# Nanobody mutations against a DUF2293 domain protein

The nanobody covered a mostly helical surface of a DUF2293 domain-containing protein from Hyphomicrobiales, where aromatic side chains lay among several aspartates. All structures and outcomes here were computed rather than measured, with each design judged at its predicted interface.

Target sequence: MTTKRQQAIAKALTSTIPRVPYFDAEAIRGAAGSRRMRDLPPATALWLAAVAYIRHAHTDYDTLLDDGYGRDAARFFVVDAINDVLDRWGATRRLEPDATDEGDDLASGRIDDDQE

Starting nanobody: QVQLVESGGGLVQAGGSLRLSCAASGRISSDYPAGWYRQAPGKQRELVAAIIRSGSAMYGDFVKGRFTISRGNAKNTVYLQMNSLSVEDTAVYYCAAFVSSGGSTSGGGFGGYTYWGQGTQVTVSS

Predicted structure:
Amino acid sequence: MTTKRQQAIAKALTSTIPRVPYFDAEAIRGAAGSRRMRDLPPATALWLAAVAYIRHAHTDYDTLLDDGYGRDAARFFVVDAINDVLDRWGATRRLEPDATDEGDDLASGRIDDDQE
Amino acid sequence: QVQLVESGGGLVQAGGSLRLSCAASGRISSDYPAGWYRQAPGKQRELVAAIIRSGSAMYGDFVKGRFTISRGNAKNTVYLQMNSLSVEDTAVYYCAAFVSSGGSTSGGGFGGYTYWGQGTQVTVSS
Repeated sequence: MTTKRQQAIAKALTSTIPRVPYFDAEAIRGAAGSRRMRDLPPATALWLAAVAYIRHAHTDYDTLLDDGYGRDAARFFVVDAINDVLDRWGATRRLEPDATDEGDDLASGRIDDDQE
Repeated sequence: QVQLVESGGGLVQAGGSLRLSCAASGRISSDYPAGWYRQAPGKQRELVAAIIRSGSAMYGDFVKGRFTISRGNAKNTVYLQMNSLSVEDTAVYYCAAFVSSGGSTSGGGFGGYTYWGQGTQVTVSS
């Protein structure tokens, strides 16, 4: 049974990233619906979850961290790659290079690095 | 296969300026993220400046507006203009370009690769 919040997240997913592949959509929807994100508006939760998911699953971000780049540099280096994925998924928004880290920590349940 | 070649390093007195250049050999997309790192003896490598496809730039905190990263008109060259140099800026400066694979259709990240230059020595005398 799907809650009203889960329905709002699913609607936000379809409107924001309408061409996201099924398996990616499932992961993003789950993250956006997590308890950590319950106080965020559903569209905000979806956006933050999508960006965090793409960064870890579809860019070399984790490799850059492992290579010692530091988190801020690694985030900066992958902004173009994230936006390329968003473009392929038909996104209505783009990631700005100076976006805050706060939303990413909420979406992933991670602290300032990926070592969870 | 890509090679990055730095030039423009050398000896300069404190307060002076240098312009470092990094030329890419081979075919690299003009869209790749690129940057400058430096390493002084006994210290860890640290970010000096980075630039991405959009032209947005990021600088290390120690730069404090003294340095500027830019791309050349052909976009195969990256520059670092360094002004108001001090002895603390003495280091080997490395050019880096990150050739990202972008997102993968298999749902996992696909490896990108960082290309590093050989480094150019910058020495600031007081």

Numbering is sequential along each chain and follows no antibody scheme. Residues belong to the binder unless marked as the target's. At the start, CDR1 and CDR2 lay over target Phe76 and Phe77, while CDR3 reached target Asp60, Leu64 and Tyr69.

## 1. Met58Ile + Ser100Pro

Met58 in CDR2 rested on target Asp72, Ala73 and Phe76, and Ser100 in CDR3 hydrogen-bonded to target Asp60. The predicted effect on binding was strongly unfavorable. The mutant could not be placed reliably on the target. Isoleucine branches near the backbone and proline lacks serine's hydroxyl, so either could have contributed.

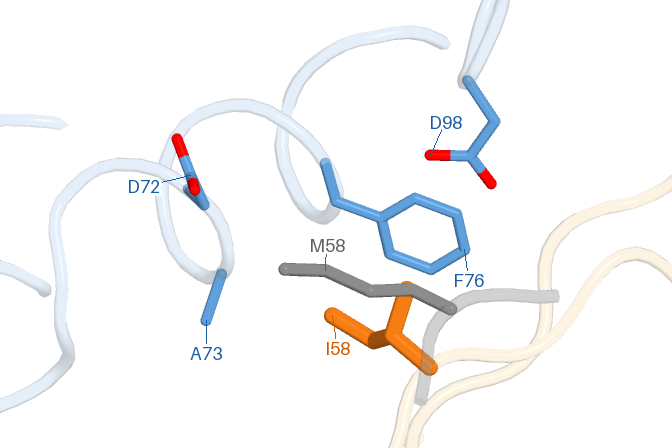
Met58Ile, with the old side chain gray, the new one orange, and target Asp72, Ala73, Phe76 and Asp98 blue. Dashes in these pictures mark polar contacts in a single prediction; a bond that most other predictions lack is treated as absent in the text.

## 2. Ile51Arg + Ile52Leu

In CDR2, Ile51 grazed target Phe76, while Ile52 lay against target Phe76, Val79 and Pro97. With both mutations in place, predicted binding fell sharply. No dependable pose emerged. The added charge may have disturbed CDR2, or leucine may have fitted the nonpolar patch poorly.

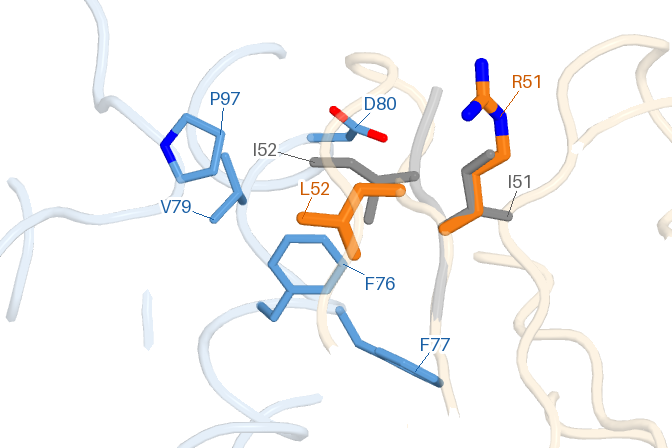
Ile51Arg + Ile52Leu laid onto the earlier pose, near target Phe76, Phe77, Val79, Asp80 and Pro97.

## 3. Ala34Phe + Met58Ile

Ala34 in CDR1 just reached target Phe77, and Met58 covered target Asp72, Ala73 and Phe76. This pair lowered predicted affinity. The binding geometry was uncertain, so crowding by the new phenylalanine could not be distinguished from a poor fit of isoleucine.

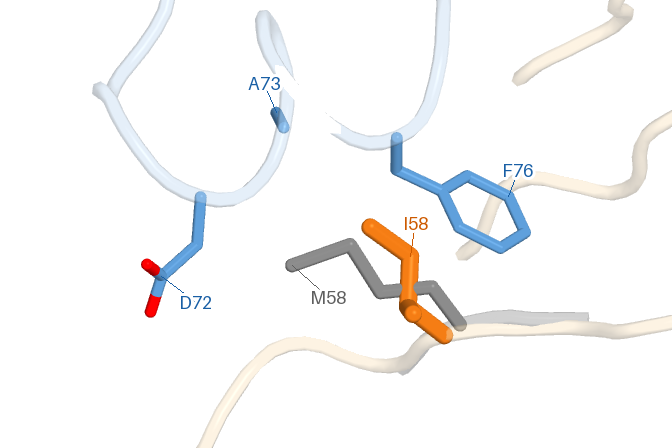
Met58Ile beside target Asp72, Ala73 and Phe76.

## 4. Gly107Pro

Gly107 in CDR3 had no lasting contact with the target. Given Gly107Pro, the mutant was expected to bind about as well as the running best, and it was not kept. Proline found no partner either, suggesting that this part of the loop tolerated stiffening without benefiting from it.

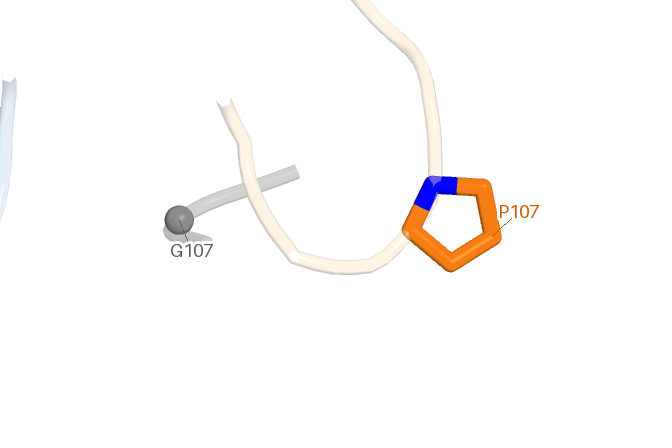
Gly107Pro, with the old binder laid onto the new pose and no target residue close enough to draw.

## 5. Ala50Ile + Gly112Arg

Ala50 in CDR2 sat against target Phe76 and Phe77, and the backbone of Gly112 in CDR3 hydrogen-bonded to target Asp60. The pair yielded a binder predicted to grip less firmly than the running best. Its placement was unreliable. Both mutations enlarged small interface residues, and one or both sites may have lacked room.

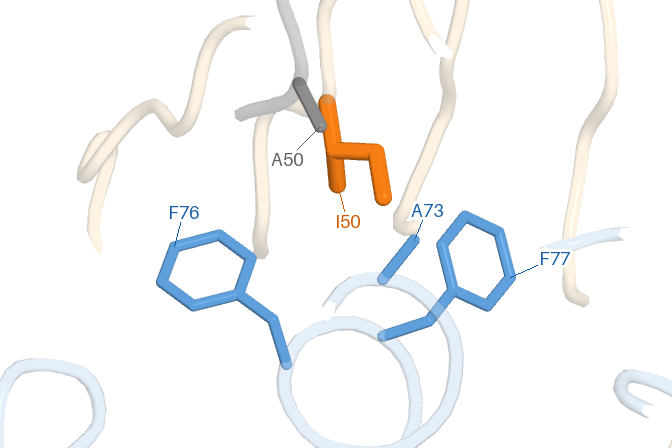
Ala50Ile beside target Ala73, Phe76 and Phe77.

## 6. Ser104Val

Ser104 in CDR3 only brushed target His58. Once the binder acquired Ser104Val, the modelled complex was about as stable as before, and the starting design remained the running best. Valine made no persistent contact, which probably explained the tolerance. Elsewhere, Leu47 met target Ala73, and Ala96 and Ala97 engaged target Tyr69, without evident benefit.

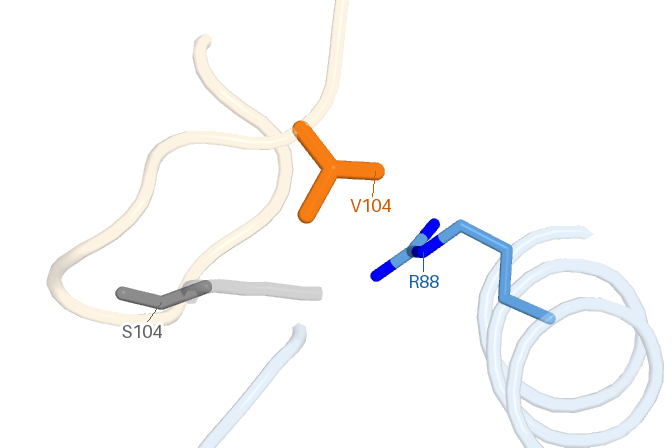
Ser104Val and target Arg88, with the old binder laid onto the new pose.

## 7. Thr114Ser

Thr114 in CDR3 leaned on target Tyr69 and hydrogen-bonded to it. The computed effect on binding was favorable, and this mutant became the running best.

Serine stayed against target Tyr69 while touching and hydrogen-bonding to target Asp67. Losing the methyl group may have freed the hydroxyl to approach that acidic residue. Phe98 lost contact with target Phe77. The Leu47, Ala96 and Ala97 contacts also appeared, though they had brought no gain in mutant 6.

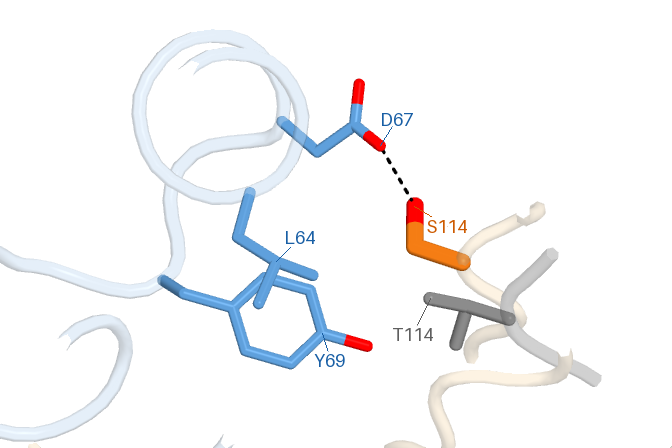
Thr114Ser among target Leu64, Asp67 and Tyr69.

## 8. Gly109Thr

Gly109 in CDR3 skimmed target His58, Thr59 and Asp60. With Gly109Thr in place, predicted binding stayed roughly level, and the mutation was dropped. Threonine formed no steady contact and so presumably added little. Arg53 lost a salt bridge to target Asp80 at no apparent cost.

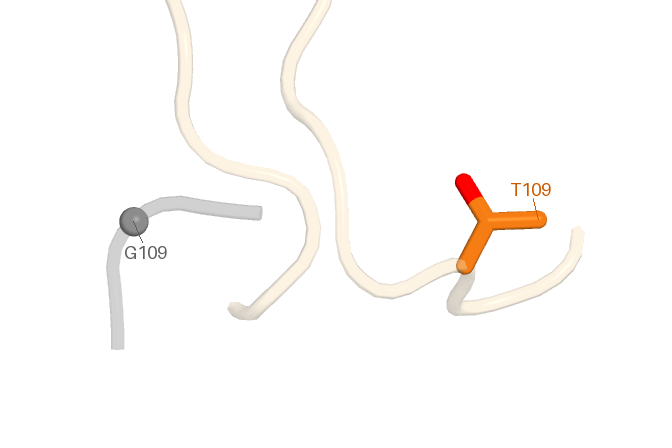
Gly109Thr, with the old binder laid onto the new pose and no target residue within drawing range.

## 9. Met58Ile

In the running best, Met58 lay across target Asp72 and Phe76. On its own, Met58Ile greatly lowered predicted affinity. No trustworthy pose was found. Branching beside the backbone probably suited this site poorly, and it could have accounted for the losses in mutants 1 and 3, though their other mutations may also have done harm.

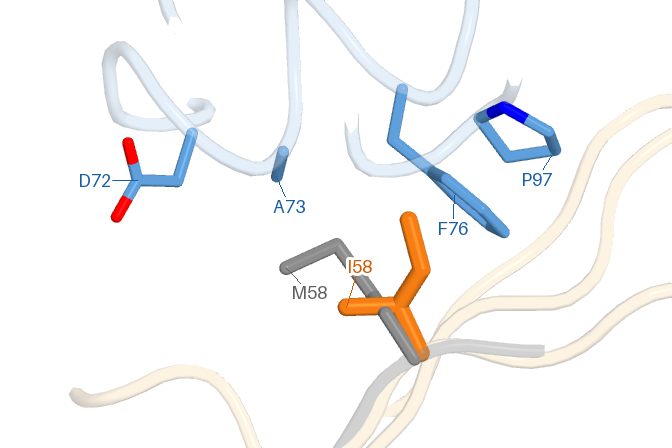
Met58Ile laid onto the earlier pose, near target Asp72, Ala73, Phe76 and Pro97.

## 10. Pro33Asn + Ser114Thr

Pro33 in CDR1 rested on target Phe77, while Ser114 touched target Asp67 and Tyr69 and hydrogen-bonded to the former. Given both mutations, the mutant was expected to fall short of the running best in binding.

Asn33 stayed on target Phe77 and hydrogen-bonded to its backbone. Thr114 bonded to target Asp67 and Tyr69, and Ser54 to target Asp80. However, Ala96 and Ala97 lost their contacts with target Tyr69, as did Phe110 with target His58. The new hydrogen bonds apparently did not compensate, and neither mutation could be blamed alone.

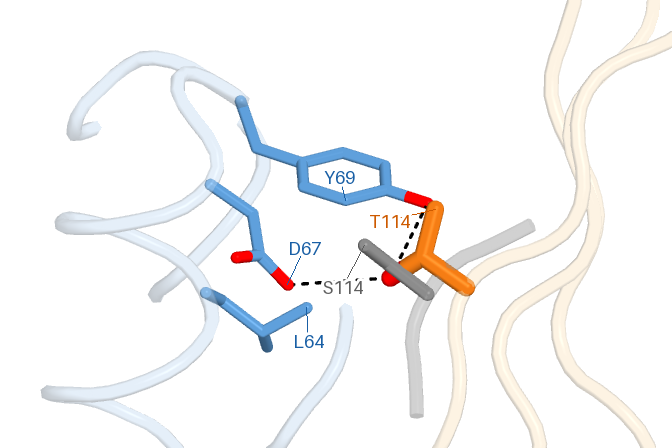
Ser114Thr among target Leu64, Asp67 and Tyr69.

## 11. Phe98Leu

Phe98 in CDR3 pressed against target Asp60 and Leu64. Phe98Leu yielded a binder predicted to grip more firmly, and it was carried forward. Leucine touched target Leu64 and Phe77, so a smaller aliphatic side chain may have fitted better between these nonpolar groups. The gain came despite the loss of the salt bridge from Arg53 to target Asp80.

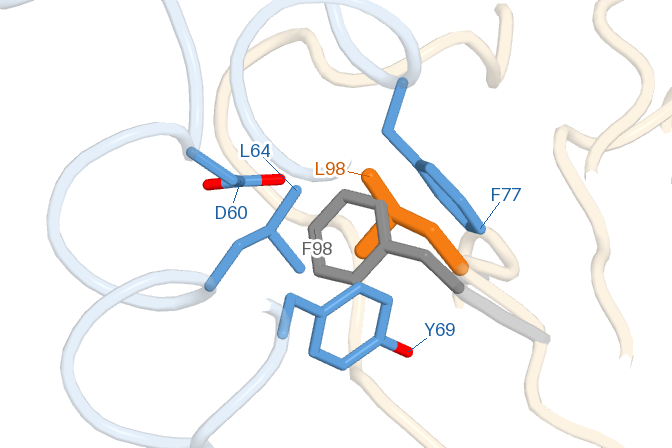
Phe98Leu among target Asp60, Leu64, Tyr69 and Phe77.

## 12. Ala57Thr + Phe110Gly

Ala57 in CDR2 grazed target Phe76, and Phe110 in CDR3 lay on target His58 and Thr59. Once the binder acquired both mutations, the modelled complex was more stable, and both were kept.

Thr57 remained at the margin, while the Gly110 backbone hydrogen-bonded to target Asp60. Ser54 gained a hydrogen bond to target Asp80, and Ile52 left target Pro97. Glycine may have let the loop approach the target's carboxylate, although its contribution was not isolated.

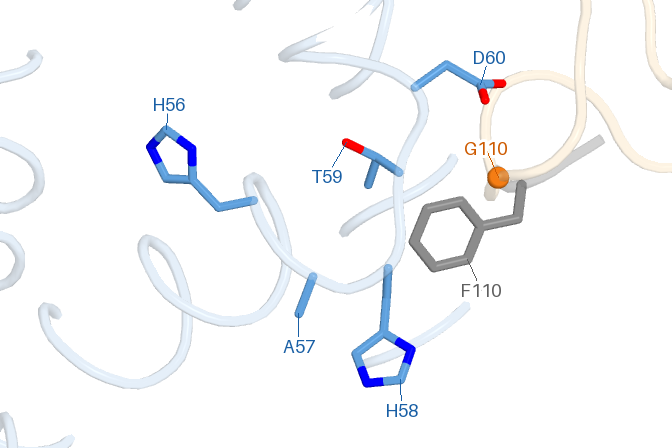
Phe110Gly beside the target stretch from His56 to Asp60.

## 13. Gly109Arg + Tyr113Lys

In CDR3, Gly109 lightly touched target His58, Thr59, Asp60 and Ala81, while Tyr113 had no steady partner on the target. The predicted effect on binding was favorable, and the pair joined the running best.

Arg109 lay along target Ala57 and His58 and hydrogen-bonded to the backbone of target His56. The backbones of Arg109 and Gly108 both bonded to target Asp60. Lys113 made no lasting contact. The contacts pointed toward arginine, but either positive charge could have helped near this acidic surface.

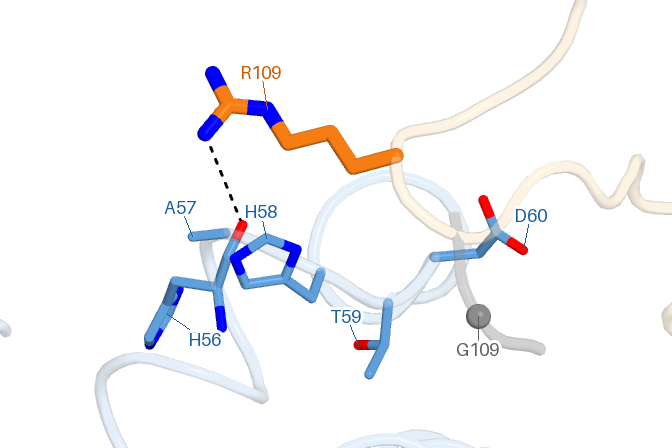
Gly109Arg beside target His56 through Asp60, with the old binder laid onto the new pose.

## 14. Pro33Ala + Ile52Ala

Pro33 touched target Phe77, and Ile52 spanned target Phe76, Phe77 and Asp80. With both alanines in place, predicted binding fell. Ala33 still met target Phe77, but Ala52 reached only target Phe76, and Ser114 lost a hydrogen bond to target Tyr69. Thinner coverage of the aromatic patch was a plausible cause, as was the loss of proline's rigidity.

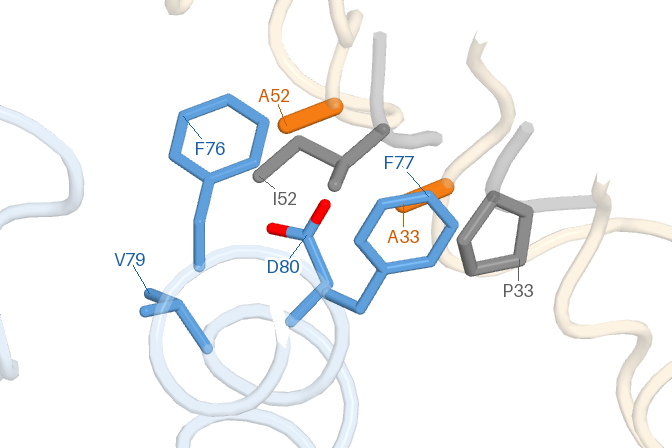
Pro33Ala + Ile52Ala near target Phe76, Phe77, Val79 and Asp80.

## 15. Arg53Glu

Arg53 in CDR2 formed a salt bridge with target Asp84 and lay against target Asp80, hydrogen-bonding to it through the backbone. Arg53Glu left predicted affinity about unchanged and was not kept. Glutamate lost the bridge and brought a like charge near target Asp80, but it retained the packing and backbone bond, which perhaps mattered more than charge.

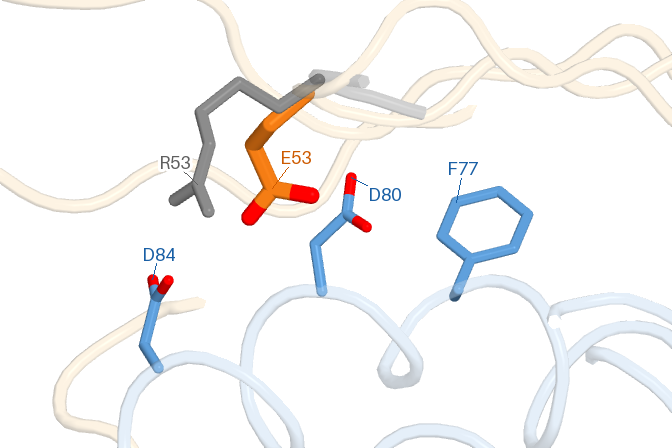
Arg53Glu near target Phe77, Asp80 and Asp84.

## 16. Met58His

Met58 still rested on target Asp72 and Phe76. Given Met58His, the mutant was expected roughly to equal the running best in binding, so methionine stayed. Histidine kept only the contact with target Phe76, while Ser114 settled against target Asp67. A flat ring with no branch beside the backbone may have fitted where isoleucine did not.

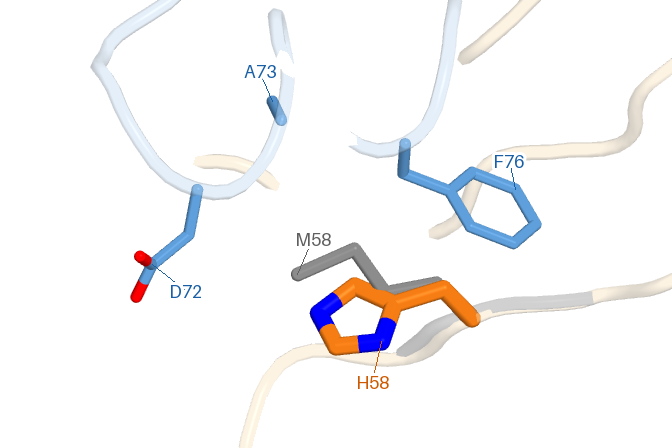
Met58His beside target Asp72, Ala73 and Phe76.

## Final design

The overall best was mutant 13, carrying Ala57Thr + Phe98Leu + Gly109Arg + Phe110Gly + Tyr113Lys + Thr114Ser. It was predicted to bind far better than the start, with a confidently modelled interface.

Final sequence: QVQLVESGGGLVQAGGSLRLSCAASGRISSDYPAGWYRQAPGKQRELVAAIIRSGSTMYGDFVKGRFTISRGNAKNTVYLQMNSLSVEDTAVYYCAALVSSGGSTSGGRGGGKSYWGQGTQVTVSS

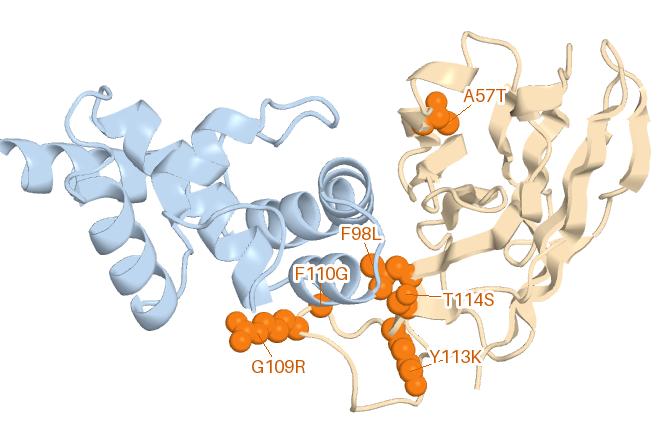
The final complex, with the target pale blue, the binder pale orange and side chains that differ from the start as orange spheres.

## What this target wants from a binder

Over target Phe76 and Phe77, the predictions favored keeping the nonpolar cover of Pro33, Ala50, Ile52 and Met58, with histidine tolerated at binder position 58. Beside target Leu64, they preferred leucine to phenylalanine at binder position 98.

Around target Asp60, they favored a glycine-rich CDR3 offering backbone hydrogen bonds from Gly108, Arg109, Gly110 and Gly112, with the arginine reaching target His56. At target Asp67 and Tyr69, they preferred the small hydroxyl side chain of Ser114, alongside framework Tyr37, Arg45 and Trp116.

The clearest thing to avoid was isoleucine at binder position 58. Paired mutations also argued, less specifically, against enlarging Ala50 and Gly112 or replacing Pro33 and Ile52. The substitutions tried at binder positions 104 and 107, and charge reversal at 53, made little predicted difference.